Nanobody design against a YolD-like family protein from Priestia

A phenylalanine on a loop marks this site on the YolD-like family protein from Priestia, with a valine beside it and strands bearing charged and hydrophobic side chains nearby. All structures and binding effects described here come from prediction, not measurement.

Target sequence: MEQINFILIEALHTNKQVYLTYYKKGQCITEKGFIQFVDFLGNLFVFIDEVFELKNKMRLSELIDVHFT

Starting nanobody: QVQLVESGGGLVQAEGSLRLSCLVSGDILSSSAVGWYRQAPGKQREFVARINLKGKIAYADSVRGRFTISKDNSKKTLYLQMGSLQPEDTAVYYCRLKSDDDYWGQGTQVTVSS

Here is the predicted structure of the unmutated complex.
């Protein structure tokens, strides 16, 4: 938890690409992307995925792991 | 409820061709980003091709020049035309549709024999 939060903040500020692993509809998905927004109190973050170049609005509770590429 | 159903897979000899179809149950194909992925035994699912919301096409390096992605909104169908097939293209092929939600098909097996 603390490591994920640190990486999210660093990625947001540096605009460096990360690997994200998250649950969506019972599936565990790993994608590359750029963090655009993080709200820890609101349980929310936004990233732009590499493949489709879409904004993805996600709950922080759905995020399993994040690492810099 | 949106469902994606792949078809058109099968057994083909090297250098052959196949066309995969992905039928989208629902009226969201024209407003969604779409793509094809594949997964060989013992490997991670990998990107093959996509059409984004602006209609821009991208391919994985391993298939560029051999595969063509397209869609027909009136038939609610996403296609993957696969040419010059090689044994390393053997995999289960999945279509993906991304809108507000993220949908995957069940997959269709493609087997390329030498």
């Amino acid at each position: 938890m603390e490591q994920i939060n640190f990486i999210l903040i660093e990625a947001l500020h540096t605009n460096k690409q990360v690997y994200l692993t998250y649950y969506k509809k019972g599936q565990c998905i790993t994608e590359k992307g750029f963090i655009q927004f993080v709200d820890f109190l609101g349980n929310l973050f936004v990233f732009i995925d590499e493949v489709f170049e879409l904004k993805n609005k996600m709950r922080l509770s759905e995020l399993i792991d994040v690492h810099f590429t | 409820q949106v469902q994606l159903v792949e078809s058109g897979g099968g057994l083909v000899q090297a250098e052959g061709s196949l066309r995969l179809s992905c039928l989208v149950s629902g009226d969201i194909l024209s407003s969604s980003a779409v793509g094809w992925y594949r997964q060989a035994p013992g490997k991670q699912r990998e990107f093959v091709a996509r059409i984004n919301l602006k209609g821009k096409i991208a391919y994985a390096d391993s298939v560029r020049g051999r595969f063509t992605i397209s869609k027909d909104n009136s038939k609610k169908t996403l296609y993957l035309q696969m040419g010059s097939l090689q044994p390393e293209d053997t995999a289960v092929y999945y279509c993906r549709l991304k809108s507000d939600d993220d949908y995957w098909g069940q997959g269709t097996q493609v087997t390329v024999s030498s």

Numbering runs sequentially along each chain, not by an antibody scheme. At the start, the target's Phe52 lies against the binder's Ala33 in CDR1, Arg50 in CDR2, and Arg96 and Lys98 in CDR3. Each round changes the current lead and is compared with it.

The first round makes p.Asn52Met and p.Lys98Arg. In CDR2, Asn52 only grazes the target's Phe52 and Glu53, while Lys98 rests on the target's Phe52 and Leu54 and hydrogen-bonds to its Asn56. Under these changes, predicted affinity moves upward, and both are kept. Met52 packs against the target's Glu53, and Arg98 adds a salt bridge to its Asp49, although the binder's Leu53 leaves the target's Leu54. Either new contact could explain the gain.

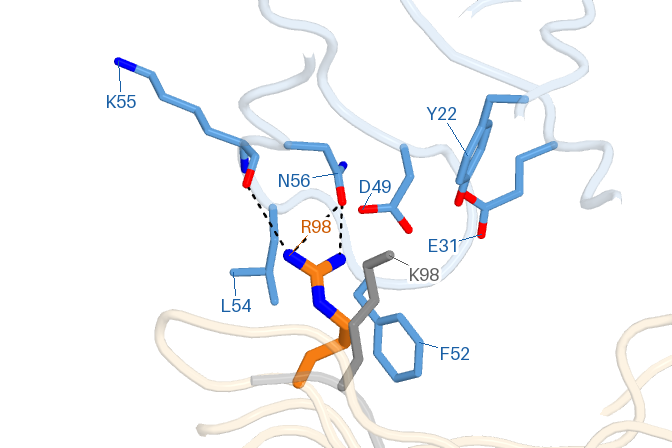
p.Lys98Arg near the target's Asp49, Phe52, Leu54 and Asn56, with the old side chain gray, the new one orange and target residues blue. The close-ups each come from a single predicted structure, whose polar contacts are dashed; the text counts only contacts that most of the models share.

Next come p.Ile51Asp and p.Arg96Gly. Ile51 in CDR2 brushes the target's Phe52; Arg96 packs on that ring and forms a salt bridge with the target's Glu31. The modelled interaction loses much of its strength, and no reliable pose emerges. Glycine offers neither charge nor packing, a plausible cause, though Asp51 may contribute.

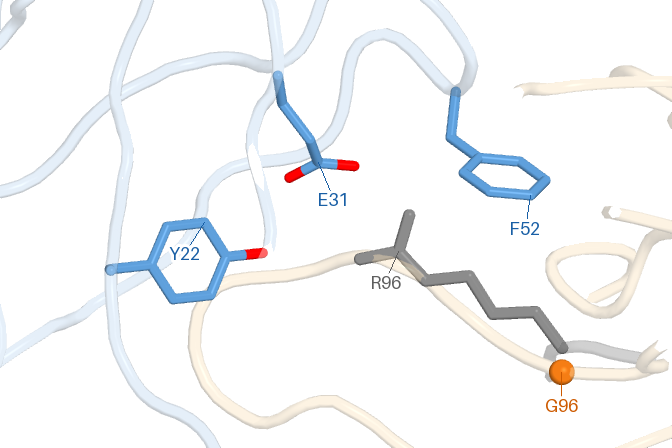
p.Arg96Gly, overlaid on the earlier pose, near the target's Glu31 and Phe52.

Another round combines p.Gly35Leu, p.Arg50Gln and p.Asp102Glu. Gly35 in CDR1 hardly reaches the target's Phe52, Arg50 covers its Val51 and Phe52 and hydrogen-bonds to the Val51 backbone, and Asp102 in CDR3 leans on its Lys24. According to the prediction, the binder becomes far worse at holding the target, with no dependable placement. Leucine may crowd the ring, or glutamine may replace arginine poorly.

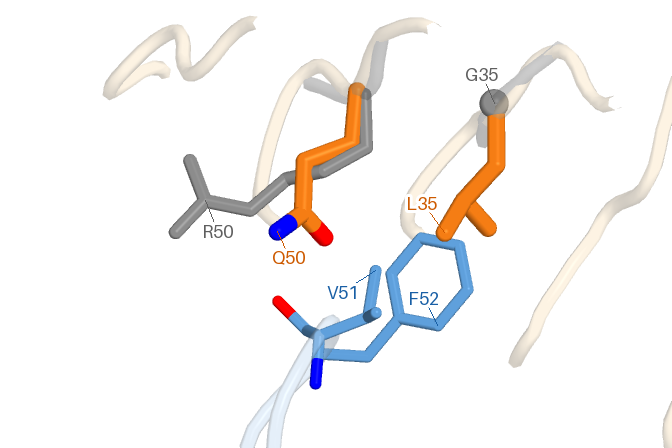
p.Arg50Gln and p.Gly35Leu, overlaid on the earlier pose, beside the target's Val51 and Phe52.

The changes p.Arg50Asn, p.Arg98Lys and p.Asp102Gly then alter the residues meeting the target's Val51 backbone, Asp49 and Lys24, respectively. Predicted affinity falls steeply, and the pose is uncertain. Lys98 was present in the starting complex, so the shortened side chains at 50 and 102 are likelier causes.

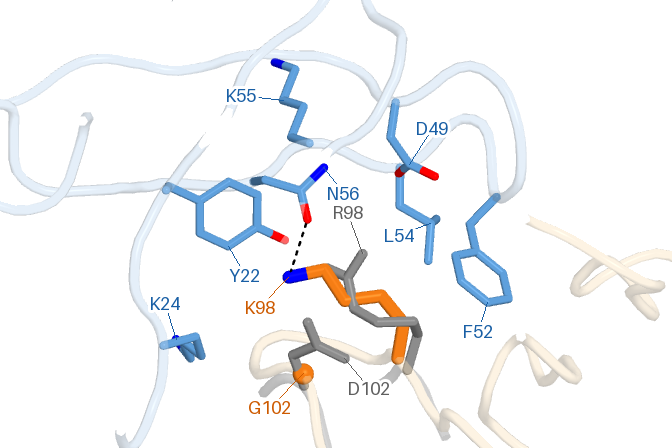
p.Arg98Lys and p.Asp102Gly near the target's Lys24, Asp49, Phe52 and Asn56.

The following round makes p.Ile51Pro, p.Met52Leu and p.Arg96Pro. Ile51 skims the target's Phe52, Met52 lies on its Glu53, and Arg96 pairs with its Glu31. The computed interaction is far weaker than the current lead's, without a trustworthy pose. The prolines may distort the backbone, and Pro96 cannot form the salt bridge.

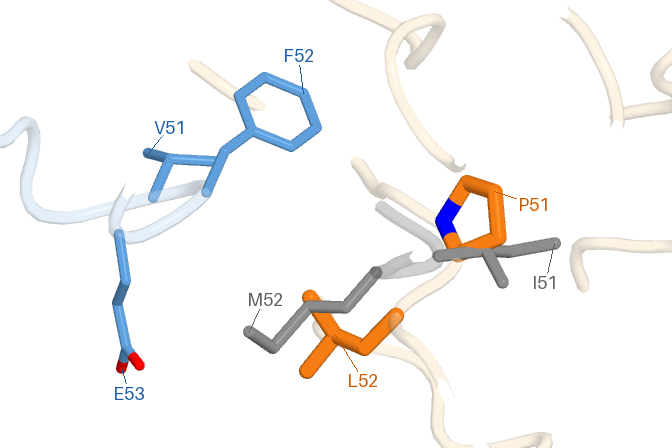
p.Met52Leu and p.Ile51Pro, overlaid on the earlier pose, near the target's Val51, Phe52 and Glu53.

Alone, p.Arg50Lys replaces the arginine that lies over the target's Val51 and Phe52. The binder is predicted to hold the target about as well as before, so Arg50 stays. Lysine keeps the backbone hydrogen bond and the Phe52 contact but stops packing on Val51. Another long, positive side chain apparently does much the same job.

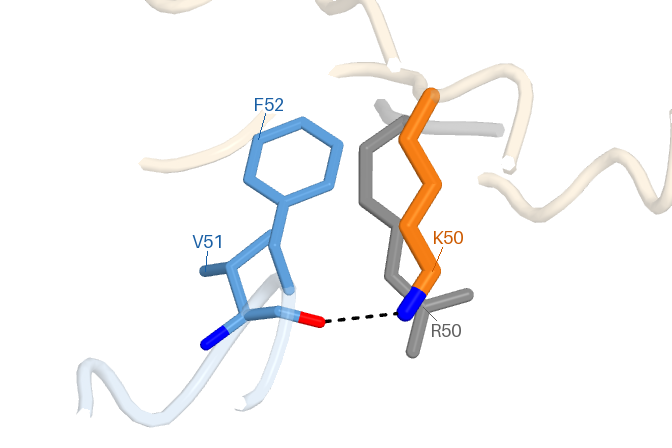
p.Arg50Lys beside the target's Val51 and Phe52.

Next, p.Arg50Ala, p.Met52Arg and p.Arg96Tyr replace the residues meeting the target's Val51 backbone, Glu53 and Glu31, respectively. Modelled affinity moves downward. Ala50 and Tyr96 still touch the target's Phe52, but the hydrogen bond from 50 and the salt bridge from 96 are gone. Arg52 bonds to the backbone of the target's Glu50 and Val51 and pairs with its Glu53, perhaps compensating in part.

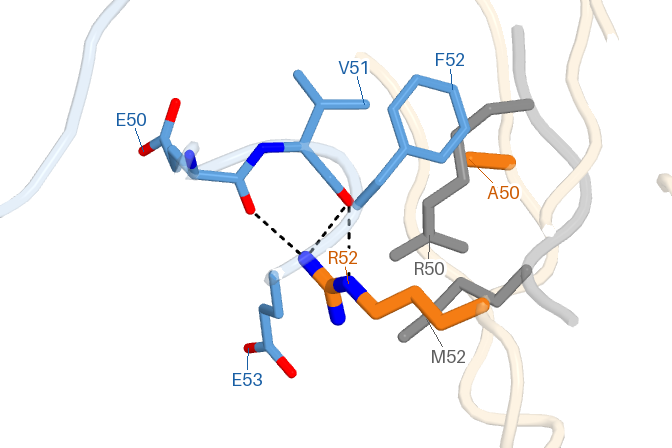
p.Met52Arg and p.Arg50Ala near the target's Glu50, Val51, Phe52 and Glu53.

A further round joins p.Ser32Ala, p.Ala33Val and p.Asp102Ser. Ser32 in CDR1 has no consistent contact, Ala33 sits against the target's Phe52, and Asp102 against its Lys24. The predicted interaction loses a great deal of strength, and the binder cannot be placed with confidence. Branched valine may be too bulky beside the ring, though its effect is not isolated.

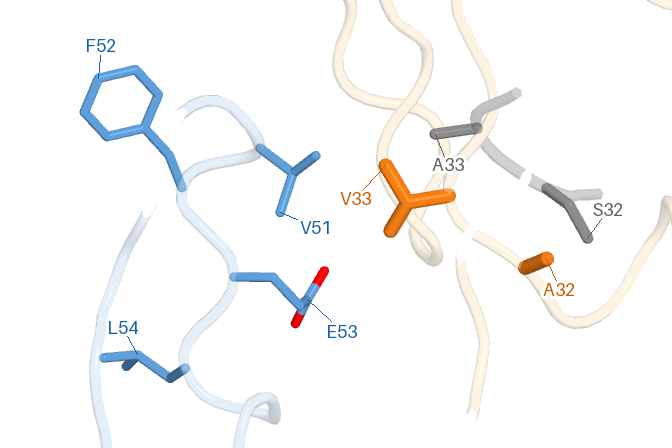
p.Ala33Val and p.Ser32Ala near the target's Phe52, Glu53 and Leu54.

The single change p.Arg96Ser replaces the side chain spanning the target's Glu31 and Phe52. The prediction makes the binder far worse at holding the target, with no settled pose. Serine is short and uncharged, so reach, positive charge or both probably matter here.

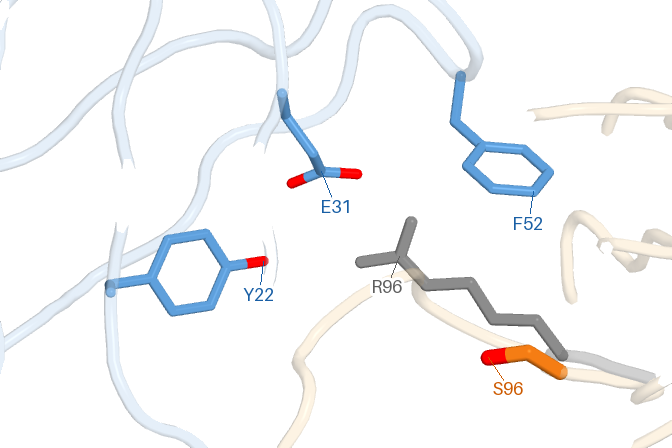
p.Arg96Ser, overlaid on the earlier pose, near the target's Glu31 and Phe52.

With p.Asp102Phe, an aromatic ring replaces an acid that touches only the target's Lys24. Predicted affinity rises, and the variant becomes the current lead. Phe102 spreads across the target's Tyr22, Lys24, Asn56 and Met58, probably burying surface that aspartate left open. The binder's Asp101 now pairs with Lys24 and its Trp104 hydrogen-bonds to Tyr22, while Arg98 lets go of the target's Asp49 and Phe52.

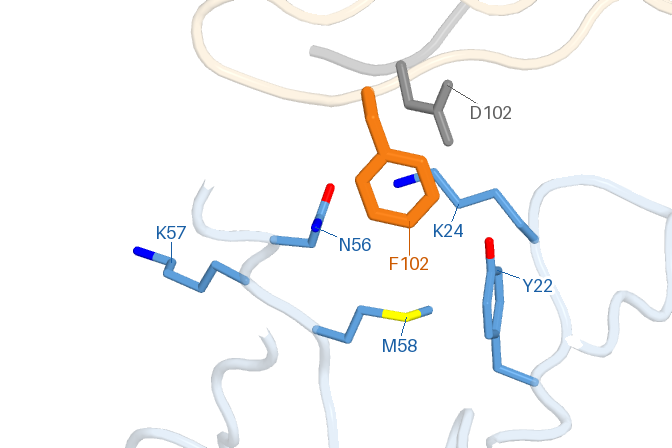
p.Asp102Phe among the target's Tyr22, Lys24, Asn56 and Met58.

Then come p.Ile51Glu, p.Arg96Lys and p.Arg98Lys. Ile51 is marginal to the target's Phe52, Arg96 meets its Glu31 and Phe52, and Arg98 now contacts its Leu54 and Lys55 backbone. The modelled interaction gains strength, and all three changes carry forward. Lys96 preserves arginine's contacts, Lys98 adds packing on the target's Phe52 and a hydrogen bond to its Asn56, and Glu51 makes no lasting contact. Slimmer lysines may fit better around the ring, but no single change can be credited.

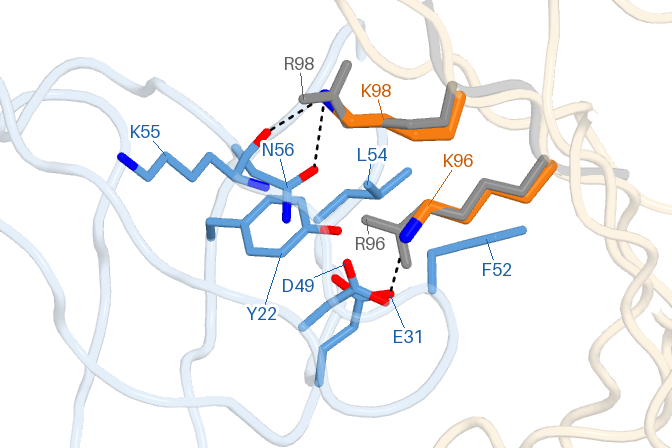
p.Arg98Lys and p.Arg96Lys near the target's Glu31, Phe52, Leu54 and Asn56.

In this background p.Arg50Lys is tried again, with Arg50 now packing on the target's Val51 and Phe52 without a hydrogen bond. The binder is predicted to hold the target better, and the change is kept. Lys50 retains the packing and restores the bond to the Val51 backbone, while Lys98 loses its bond to the target's Asn56. The restored bond may be why a previously neutral change now helps.

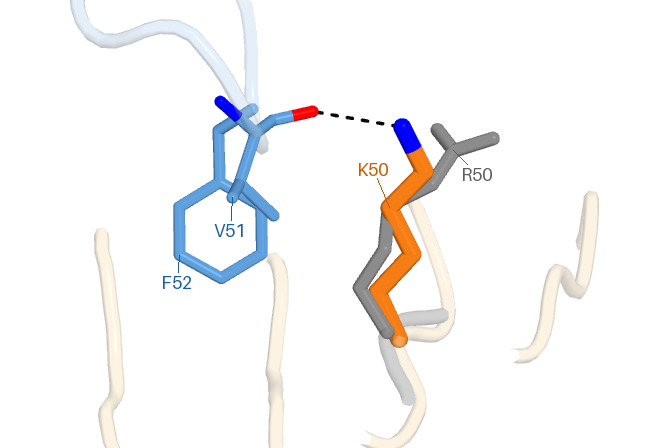
p.Arg50Lys against the target's Val51 and Phe52.

The next round makes p.Lys96Arg, p.Phe102Trp and p.Tyr103Gln in CDR3. Lys96 meets the target's Glu31 and Phe52, Phe102 covers the patch from its Tyr22 to Met58, and Tyr103 grazes its Lys25. Computed affinity drops sharply. Arg96 keeps the salt bridge but leaves Phe52, Trp102 misses Met58, and Gln103 hydrogen-bonds to Lys25. The larger side chains may fit less snugly, though these modest contact differences hardly explain so large a fall.

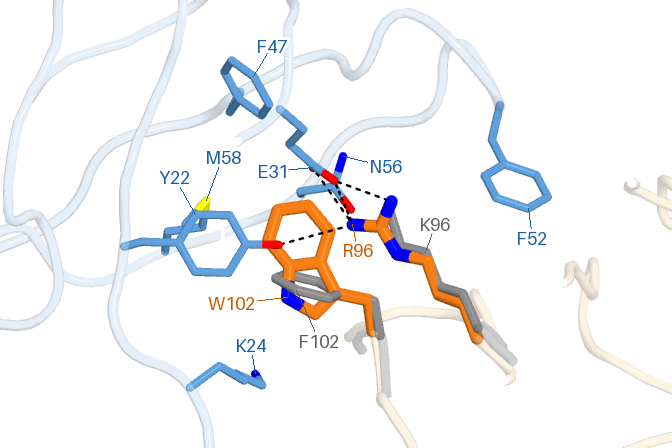
p.Phe102Trp and p.Lys96Arg near the target's Tyr22, Lys24, Glu31, Phe52 and Met58.

On its own, p.Phe102Leu swaps the ring lying on the target's Tyr22, Lys24, Asn56 and Met58 for an aliphatic group. The predicted interaction loses strength against the current lead. Leu102 reaches only Tyr22, and a new salt bridge from Lys96 to the target's Asp49 does not make up the difference. The patch seems to need a broad, flat side chain.

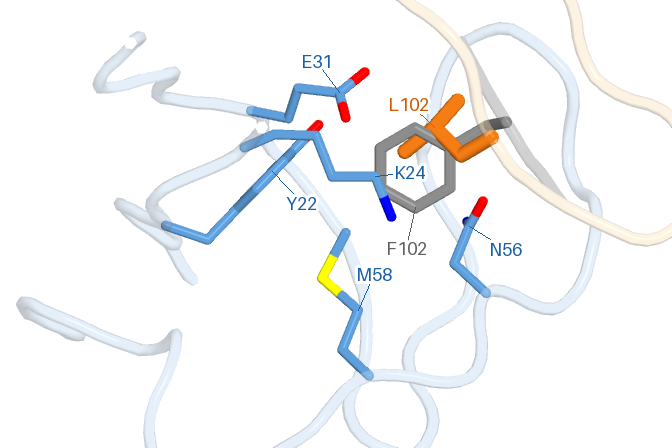
p.Phe102Leu near the target's Tyr22, Lys24, Asn56 and Met58.

The pair p.Met52Val and p.Lys96Val replaces residues that both now pack on the target's Phe52, with Lys96 also bridging to its Glu31. According to the prediction, the binder holds the target far less well. Val96 still touches the ring, Val52 scarcely does, and the pose shifts, with the binder's Arg45 taking over Glu31 and Phe102 leaving the target's Tyr22. The lost charge at 96 may be what lets the binder slide.

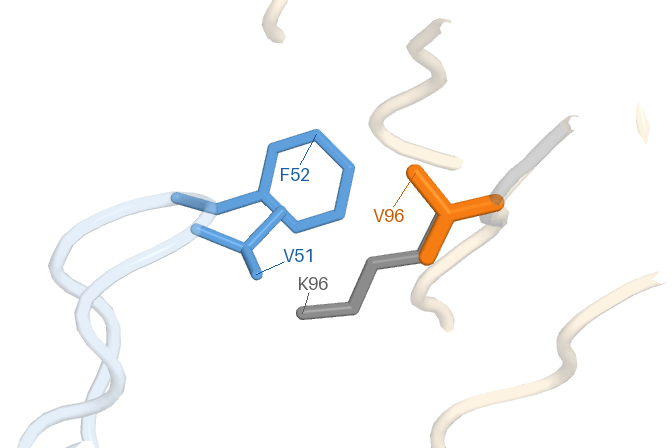
p.Lys96Val near the target's Val51 and Phe52, with the old binder overlaid on the new pose.

Another round pairs p.Ala33Lys with p.Gly35Asp, where Ala33 touches the target's Phe52 and Gly35 lies just at its edge. Predicted affinity moves far downward, and no convincing pose is found. Larger, charged groups probably suit this close, hydrophobic space poorly.

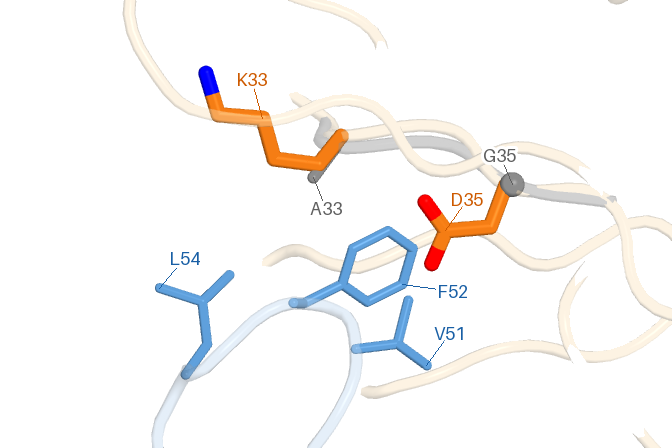
p.Ala33Lys and p.Gly35Asp, overlaid on the earlier pose, near the target's Val51, Phe52 and Leu54.

The best design overall carries p.Arg50Lys, p.Ile51Glu, p.Asn52Met, p.Arg96Lys and p.Asp102Phe, with position 98 back at its original lysine. It is predicted to bind far better than the start, through a confidently modelled interface.

Final nanobody: QVQLVESGGGLVQAEGSLRLSCLVSGDILSSSAVGWYRQAPGKQREFVAKEMLKGKIAYADSVRGRFTISKDNSKKTLYLQMGSLQPEDTAVYYCKLKSDDFYWGQGTQVTVSS

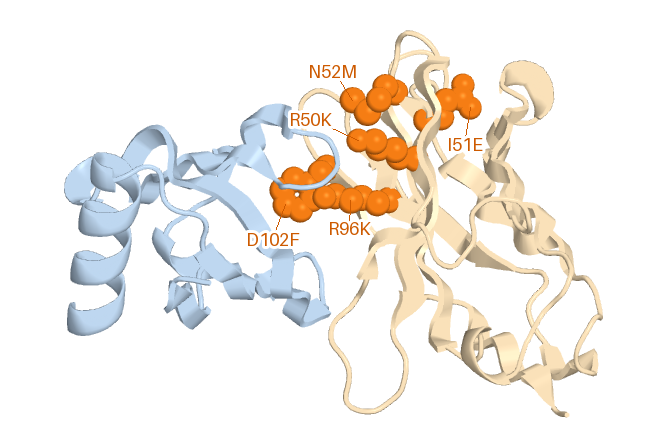
The final complex, with the target pale blue, the binder pale orange and side chains that differ from the start as orange spheres.

The predictions favor surrounding the target's Phe52 with the binder's Ala33, Met52 and the hydrocarbon stems of lysines 50, 96 and 98. Position 96 calls for a long, positive side chain that reaches the target's Glu31, and position 50 for one that hydrogen-bonds to its Val51 backbone. Phenylalanine at 102 is preferred on the patch formed by the target's Tyr22, Lys24, Asn56 and Met58, supported by the binder's Asp101 and Trp104. The framework contributes too, with Tyr37 and Phe47 against the target's Val51.

The predictions disfavor uncharged residues at 96 and leucine in place of Phe102. On the weaker evidence of combined changes, they also argue against short or neutral residues at 50, tryptophan at 102, and anything larger than Ala33 and Gly35 beside the target's Phe52.